The target was a sterol-binding protein from Actinomycetes.

Target sequence: MADVEDVRAALDQVVATLDDVDDATRARIPDIAVAALVRDHSLAVAADLRGGRLTDVRDVDLVAFRAARLRLTMDSDVLLDLVEGRLSFGRAWARGRVKVDAHLRDLFLLRSFL

Starting minibinder: ESIKEEIIEFMEEMIEFLEKEGIEGVSKEDIEILKELLEKFKSYDEDDEDIYVGDNPDAQLFFRIFFKILENQ

Computed backbone of the complex, before any changes:
């Protein structure tokens, strides 16, 4: 179980990673509401994926979490492993370590980031 | 071309690859499931109609196989 400070740093790194993509890649990213639930901390964080960037990053309750169009649920150690590249998204999902609530079109457009 | 057309082409190419090359852990039954998903996706009348993955095991199978292919290439 990672501490909250490491969870916050991992989430900041995700935001920073999207800020660095090139314009051609950015143009392909859908404009959707997104959220993550870090289950072992009962921490839900939502953002707007807009213009290929994560904006308006904020803590939310479960009602707002469930309202996001794309939602990921995982424990803190999984989040860190994903962000630090020790675990692939596909393997995490196949092994039930991340729960994915999304639409096919959005996942298709986001496939190179996962 | 539209995003819908891109997805259809991608799924067709993926199914063709699986039929010709095969991948360990992907059965003929899995390929038939993917073909049914493709036909369902093609049948939508509007370009913005989509499939929710969170409760659709066929769509989850599609992405599981997709990521498996990426890891092999």
């Amino acid at each position: 179980m990672a501490d909250v400070e490491d969870v916050r740093a991992a989430l900041d790194q995700v935001v920073a990673t999207l800020d660095d993509v090139d314009d051609a890649t950015r143009a392909r990213i859908p404009d959707i509401a997104v959220a993550a639930l870090v289950r072992d901390h009962s921490l839900a964080v939502a953002a707007d994926l807009r213009g290929g960037r994560l904006t308006d990053v904020r803590d939310v309750d479960l009602v707002a979490f469930r309202a996001a169009r794309l939602r990921l649920t995982m424990d803190s150690d999984v989040l860190l492993d994903l962000v630090e590249g020790r675990l692939s998204f596909g393997r995490a999902w196949a092994r039930g370590r991340v729960k994915v609530d999304a639409h096919l079109r959005d996942l298709f457009l986001l496939r190179s980031f996962l | 071309e539209s995003i819908k057309e891109e997805i259809i082409e991608f799924m067709e190419e993926m199914i063709e690859f699986l039929e010709k090359e095969g991948i360990e852990g992907v059965s003929k039954e899995d390929i038939e499931i993917l073909k049914e998903l493709l036909e369902k996706f093609k049948s939508y009348d509007e370009d913005d109609e989509d499939i929710y993955v969170g409760d659709n095991p066929d769509a989850q199978l599609f992405f599981r196989i997709f990521f498996k292919i990426l890891e092999n290439q």

All structures here were computed, and each effect on binding is a prediction from the modelled interface, not a measurement.

## Variant 1: positions 48 and 71

The D48I/E71D variant was predicted to bind more strongly than the starting design. In the binder's loop, Asp48 had made no lasting contact, whereas Ile48 brushed target Leu104, a plausible partner for a hydrophobic side chain. On helix 3, the shorter Asp71 kept the hydrogen bond to target Ser88 but lost the salt bridge to Arg91. Binder Glu49 also gained a backbone hydrogen bond with target Arg105. Neither mutation could be credited alone, and both were carried forward.

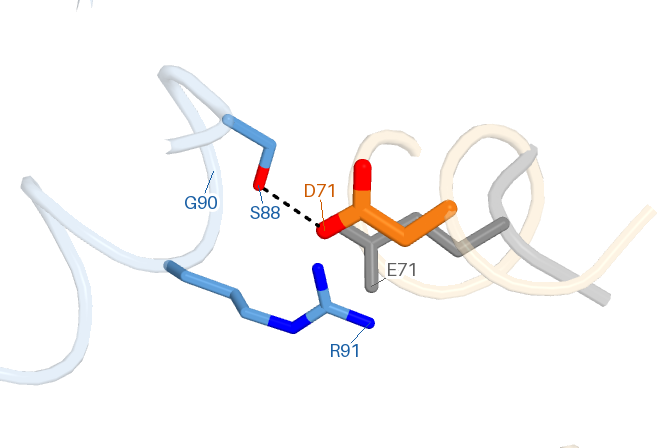
E71D near target Ser88, Gly90 and Arg91, with the old side chain gray, the new one orange and target residues blue. Only one of the repeated predictions is pictured each time, with dashes for its possible hydrogen bonds; only those that persist from model to model count as bonds in the text.

## Variant 2: positions 63 and 70

For F63L with L70Y, the computed verdict was destabilizing relative to the best design so far. Phe63, on binder helix 3, had nestled among target Trp93, Leu104, Leu107 and Phe108. Leucine no longer reached Phe108, suggesting that it filled this hydrophobic patch less well. Tyr70 leaned on target Arg111 more than Leu70 had, but the pair was dropped.

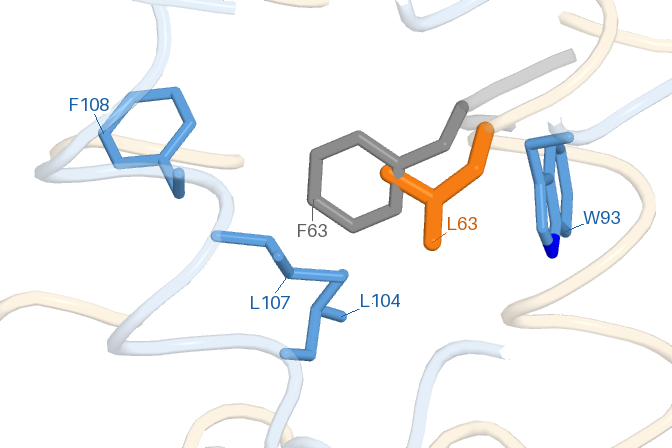
F63L among target Trp93, Leu104, Leu107 and Phe108.

## Variant 3: positions 52 and 63

Y52N and F63M left the binder's predicted grip about as it was. Tyr52, in the binder loop, had hydrogen-bonded to target Asp101 and lain along Ala102 and His103, all of which Asn52 only grazed. Met63 lost target Phe108, although binder Phe66 picked it up. That compensation may explain why losing both rings cost so little. Neither mutation was kept.

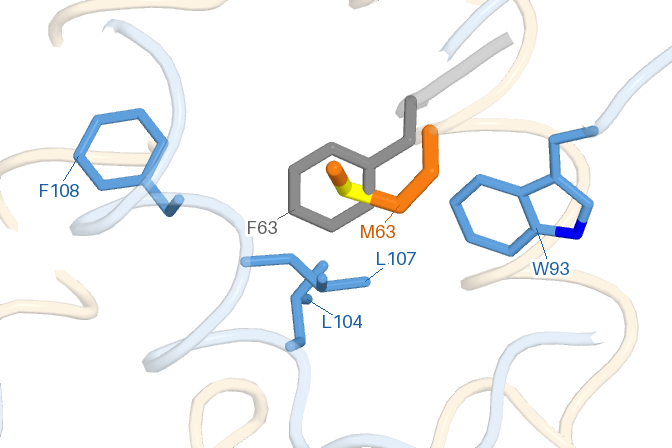
F63M with target Trp93, Leu104, Leu107 and Phe108.

## Variant 4: positions 49 and 64

Compared with the best design so far, the binder carrying E49R and R64Q lost predicted affinity. Arg49 preserved the loop's backbone hydrogen bond to target Arg105, but placed one positive charge beside another, a possible penalty. On helix 3, Gln64 gave up the faint contact Arg64 had made with target Ala94. These small contact changes did not settle the cause, and both mutations were discarded.

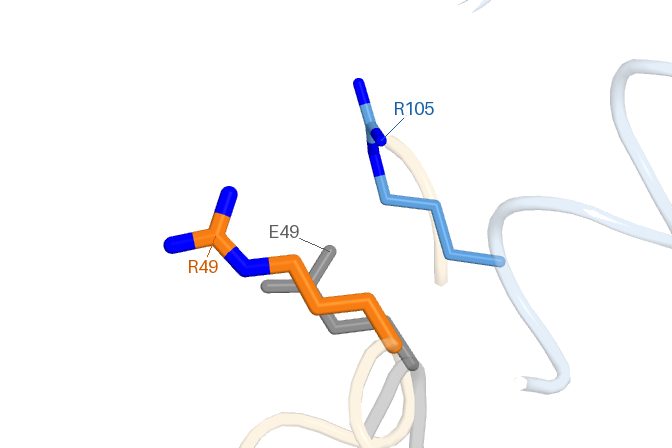
E49R beside target Arg105.

## Variant 5: positions 52 and 66

With Y52T and F66Y, the modelled complex appeared more stable than the best design so far. Thr52 gave up the hydrogen bond to target Asp101 and only skimmed Ala102 and His103. On binder helix 3, Tyr66 rested against target Arg111 as phenylalanine had, while Phe62 gained contact with target Phe108. Threonine favors extended backbones and may have suited this loop, though the contacts offered no clear explanation. Both mutations were carried forward.

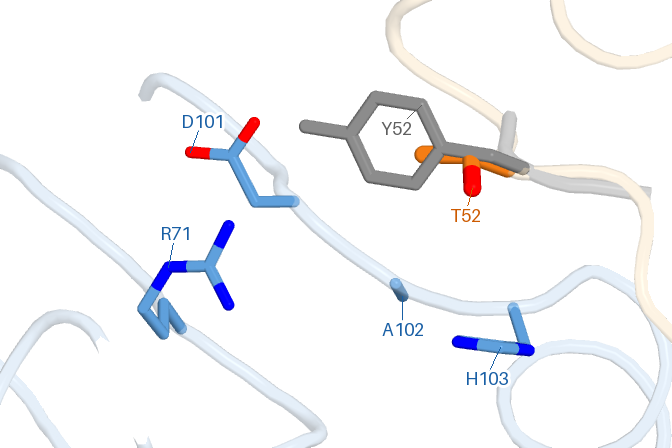
Y52T near target Arg71, Asp101, Ala102 and His103.

## Variant 6: positions 3 and 63

The I3L/F63M variant was predicted to be a far weaker binder than the best design so far. On helix 1, Leu3 still met target Arg105 but traded Leu109 for Phe108. Met63 retained the partners of Phe63, yet binder Ile48 and Ile51 stopped nestling against target Leu104. Since F63M had been tolerated in variant 3, suspicion fell on I3L, although the different background left that uncertain. The pair was dropped.

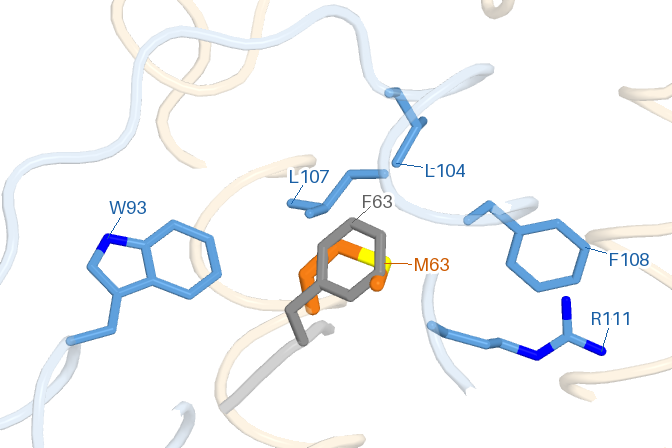
F63M amid target Trp93, Leu104, Leu107, Phe108 and Arg111.

## Variant 7: positions 10 and 63

The computed verdict on F10E with F63V was strongly destabilizing. Phe10, on binder helix 1, had lain against target Phe108 and Arg111. Glu10 stayed against Phe108 and formed a salt bridge with Arg111, while the small Val63 lost target Leu104 and Phe108. The new charge pair probably could not repay the lost hydrophobic coverage, and neither mutation was kept.

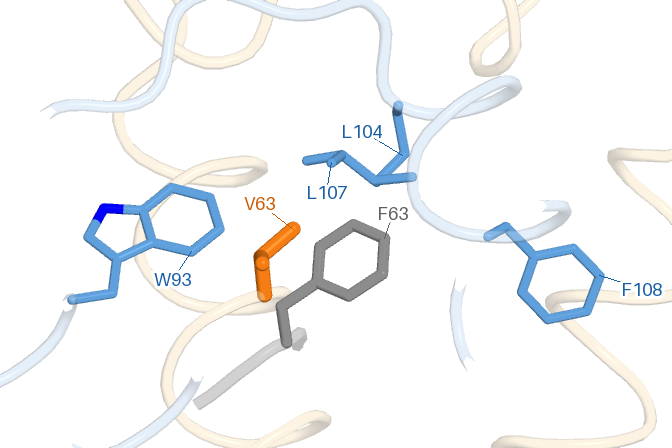
F63V facing target Trp93, Leu104, Leu107 and Phe108.

## Variant 8: positions 51 and 67

I51L and F67E greatly loosened the predicted grip. In the binder loop, Leu51 kept the backbone hydrogen bond to target Leu104 but no longer nestled against it. Phe67, on helix 3, had covered target Phe89, Gly90, Trp93 and Leu114, whereas Glu67 reached only Trp93. A carboxylate on such a nonpolar surface was the likelier problem, though it was not tested alone. Both were discarded.

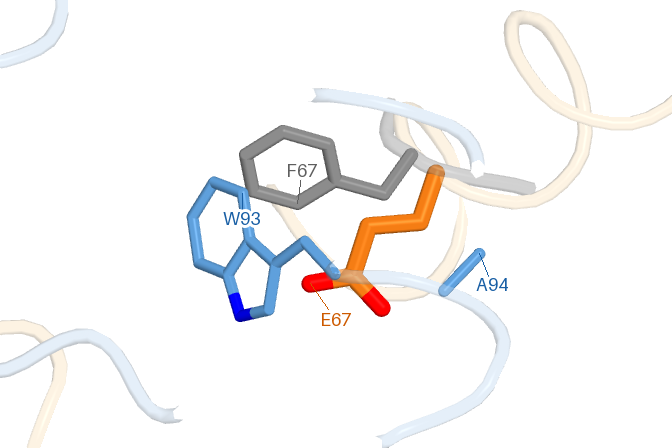
F67E near target Trp93 and Ala94, with the old binder laid onto the new pose.

## Variant 9: positions 51 and 62

Against the best design so far, I51Q with F62V brought a large loss of predicted affinity. Like leucine before it, binder Gln51 kept the backbone hydrogen bond but lost the close fit against target Leu104. On helix 3, Val62 fell short of target Phe108, which Phe62 had touched. Thinner cover over both hydrophobic residues was a plausible cause, and the pair was dropped.

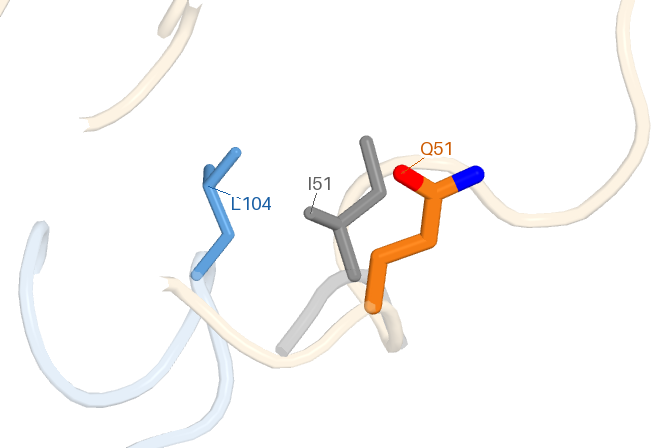
I51Q beside target Leu104.

## Variant 10: positions 6 and 10

Carrying E6Q and F10D on helix 1, the modelled complex looked less stable than the best design so far. Gln6 touched target Phe108 but lost the salt bridge Glu6 had made with Arg28. Asp10 paired with target Arg111 and lost the contact Phe10 had with Phe108. Again, an acid at binder position 10 seemed a poor trade for the ring, though it never came alone. Neither mutation was kept.

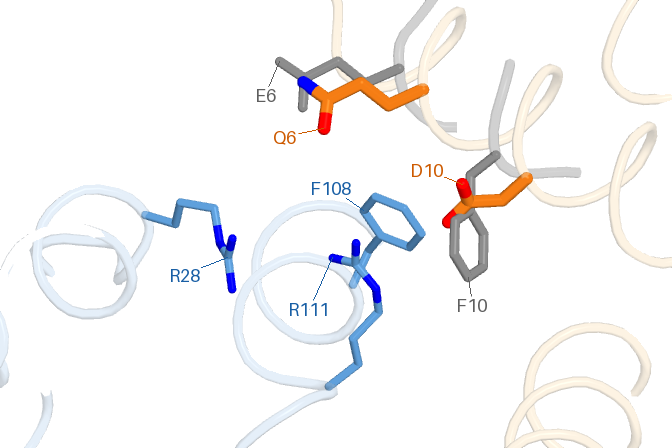
F10D and E6Q with target Arg28, Phe108 and Arg111.

## Variant 11: positions 63 and 71

The F63W/D71Y variant was computed to bind far more weakly than the best design so far. Binder Trp63 kept its predecessor's partners and extended to target Arg111 and Leu114. Tyr71 exchanged the hydrogen bond to target Ser88 for one to the Leu114 backbone. Meanwhile, binder Phe10 lost target Arg111 and Phe62 lost Phe108, so the larger rings may have crowded their neighbors. Both were discarded.

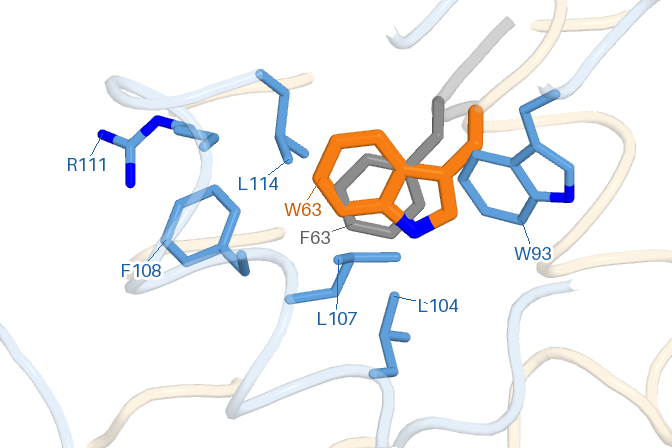
F63W among target Trp93, Leu104, Leu107, Phe108, Arg111 and Leu114.

## Variant 12: positions 6 and 7

E6Y with I7Y was predicted to destabilize binding. Binder Tyr6 spread across target Arg28, Phe108 and Leu109 and hydrogen-bonded to Arg111, at the cost of the Arg28 salt bridge. Tyr7 kept target Phe108 but lost Leu104, and binder Ile3 slipped off target Arg105. The extra bulk may have unseated helix 1, and the pair was dropped.

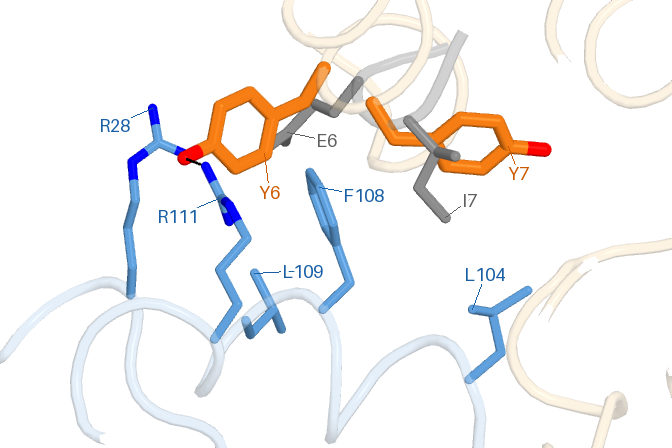
E6Y and I7Y near target Arg28, Leu104, Phe108, Leu109 and Arg111.

## Variant 13: positions 53 and 63

V53E and F63L sharply weakened the predicted grip, and the binder could not be placed reliably. Val53, in its loop, had sat against target Trp93, Leu104 and Leu107 while sharing a backbone hydrogen bond with Ala102. The new contacts were unknown, but burying a charge there would be costly. F63L had accompanied a milder loss in variant 2, which pointed toward V53E without isolating it. Neither was kept.

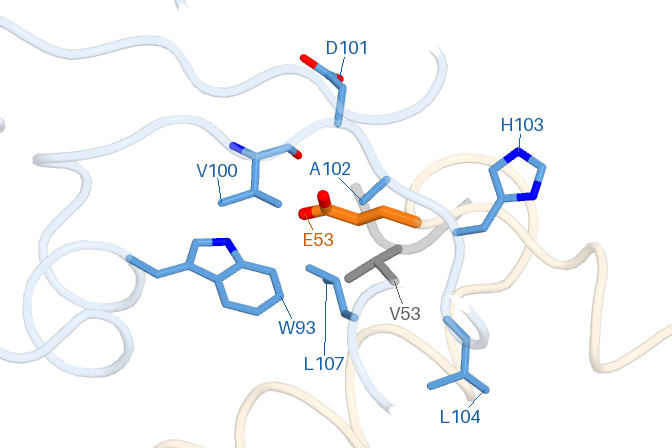
V53E with target Trp93, Ala102, His103, Leu104 and Leu107 among the surrounding residues.

## Variant 14: positions 48 and 64

Relative to the best design so far, I48A with R64K made essentially no difference to predicted affinity. Binder Ala48 lost target Leu104, and Lys64 lost the light touches Arg64 had made on target Trp93 and Ala94. These contacts therefore seemed peripheral, which also cautioned against crediting Ile48 for the first gain. Ile48 and Arg64 stayed.

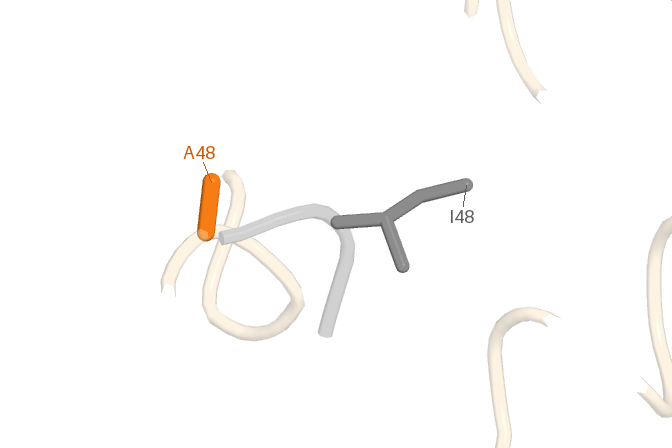
I48A, with the old binder laid onto the new pose and no target residue close enough to draw.

## Variant 15: positions 62 and 63

With F62Y and F63Y, the modelled complex appeared far less stable than the best design so far. Binder Tyr62 left target Phe108 and merely grazed Leu104. Tyr63 hydrogen-bonded to the backbone of target Leu104 and Phe108 but no longer lay snugly against Phe108. Accommodating hydroxyls in this greasy region probably cost more than the new bonds returned. Both were discarded.

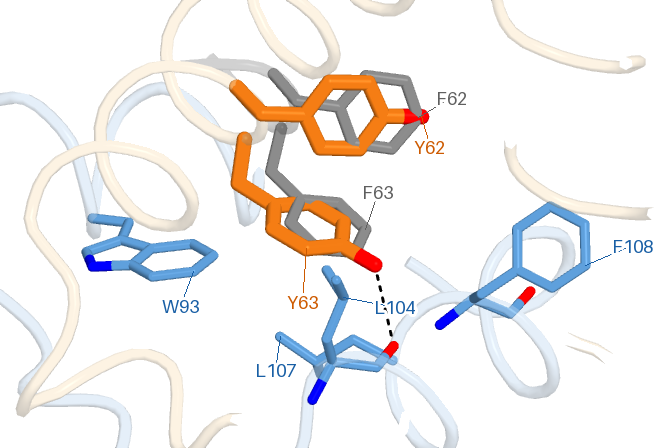
F63Y and F62Y facing target Trp93, Leu104, Leu107 and Phe108.

## Variant 16: positions 49 and 70

The E49D/L70R variant was predicted to bind more strongly than the best design so far. Binder Asp49 stayed against target Arg105, preserving the negative charge there. On helix 3, Leu70 had made no lasting contact, whereas Arg70 hydrogen-bonded to the backbone of target Arg111 and Leu114. Arginine is well suited to reaching exposed carbonyls, making this an attractive explanation, though it was not isolated. Both mutations were carried forward.

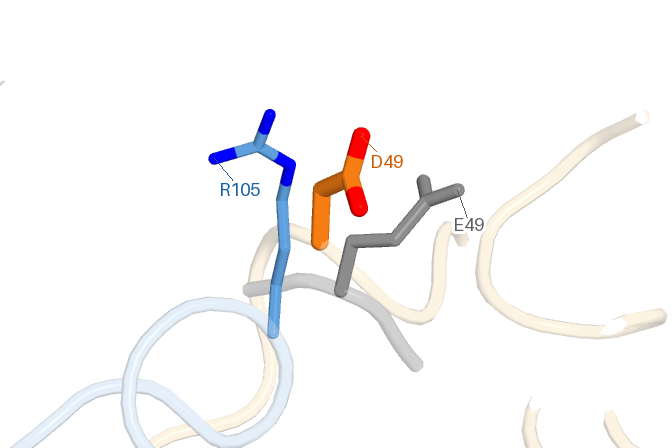
E49D beside target Arg105.

## Variant 17: positions 64 and 66

For R64E with Y66I, the computed verdict was destabilizing. Binder Glu64 only brushed target Ala94, where Arg64 had rested, and Ile66 lost target Arg111. A flat ring can lie along an arginine, so losing the tyrosine plausibly mattered, although the charge reversal could also have contributed. Neither mutation was kept.

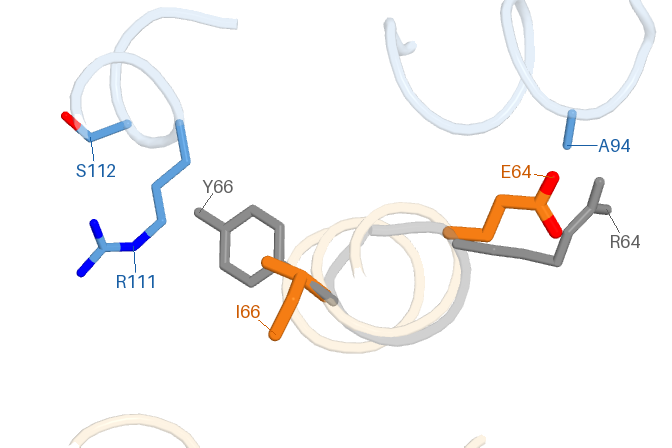
R64E and Y66I near target Ala94, Arg111 and Ser112.

## The best design and what the target favored

The overall best was variant 16, carrying D48I, E49D, Y52T, F66Y, L70R and E71D. It was predicted to bind far better than the starting design, with a confidently modelled interface.

Final sequence: ESIKEEIIEFMEEMIEFLEKEGIEGVSKEDIEILKELLEKFKSYDEDIDDITVGDNPDAQLFFRIYFKIRDNQ

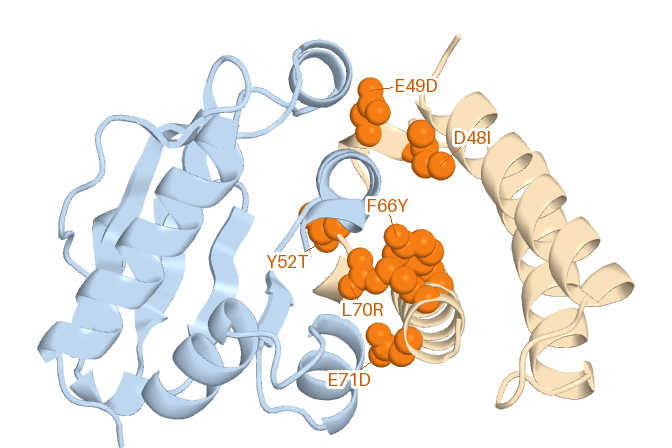
The final complex, with the target pale blue, the binder pale orange and side chains that differ from the start as orange spheres.

The predictions favored close hydrophobic coverage of target Trp93, Leu104, Leu107 and Phe108. The binder supplied it through Ile3, Ile7 and Phe10 on helix 1, Ile51 and Val53 in the loop, and Phe62, Phe63 and Phe67 on helix 3. Ile51 and Val53 also anchored the loop by backbone hydrogen bonds to target Leu104 and Ala102.

Around that core, the favored binder had an acid at 49 beside target Arg105, an aromatic at 66 against Arg111, an arginine at 70 reaching the target's C-terminal backbone, and an aspartate at 71 bonded to Ser88. Binder positions 48 and 52 seemed more forgiving.

Because mutations came in pairs, individual preferences remained inferences. Still, the predictions argued against acids at binder positions 10, 53 and 67, and against replacing Phe63, where only methionine was ever tolerated. They also disfavored adding bulk or polar groups that disturbed the hydrophobic fit, even when those brought new hydrogen bonds or salt bridges.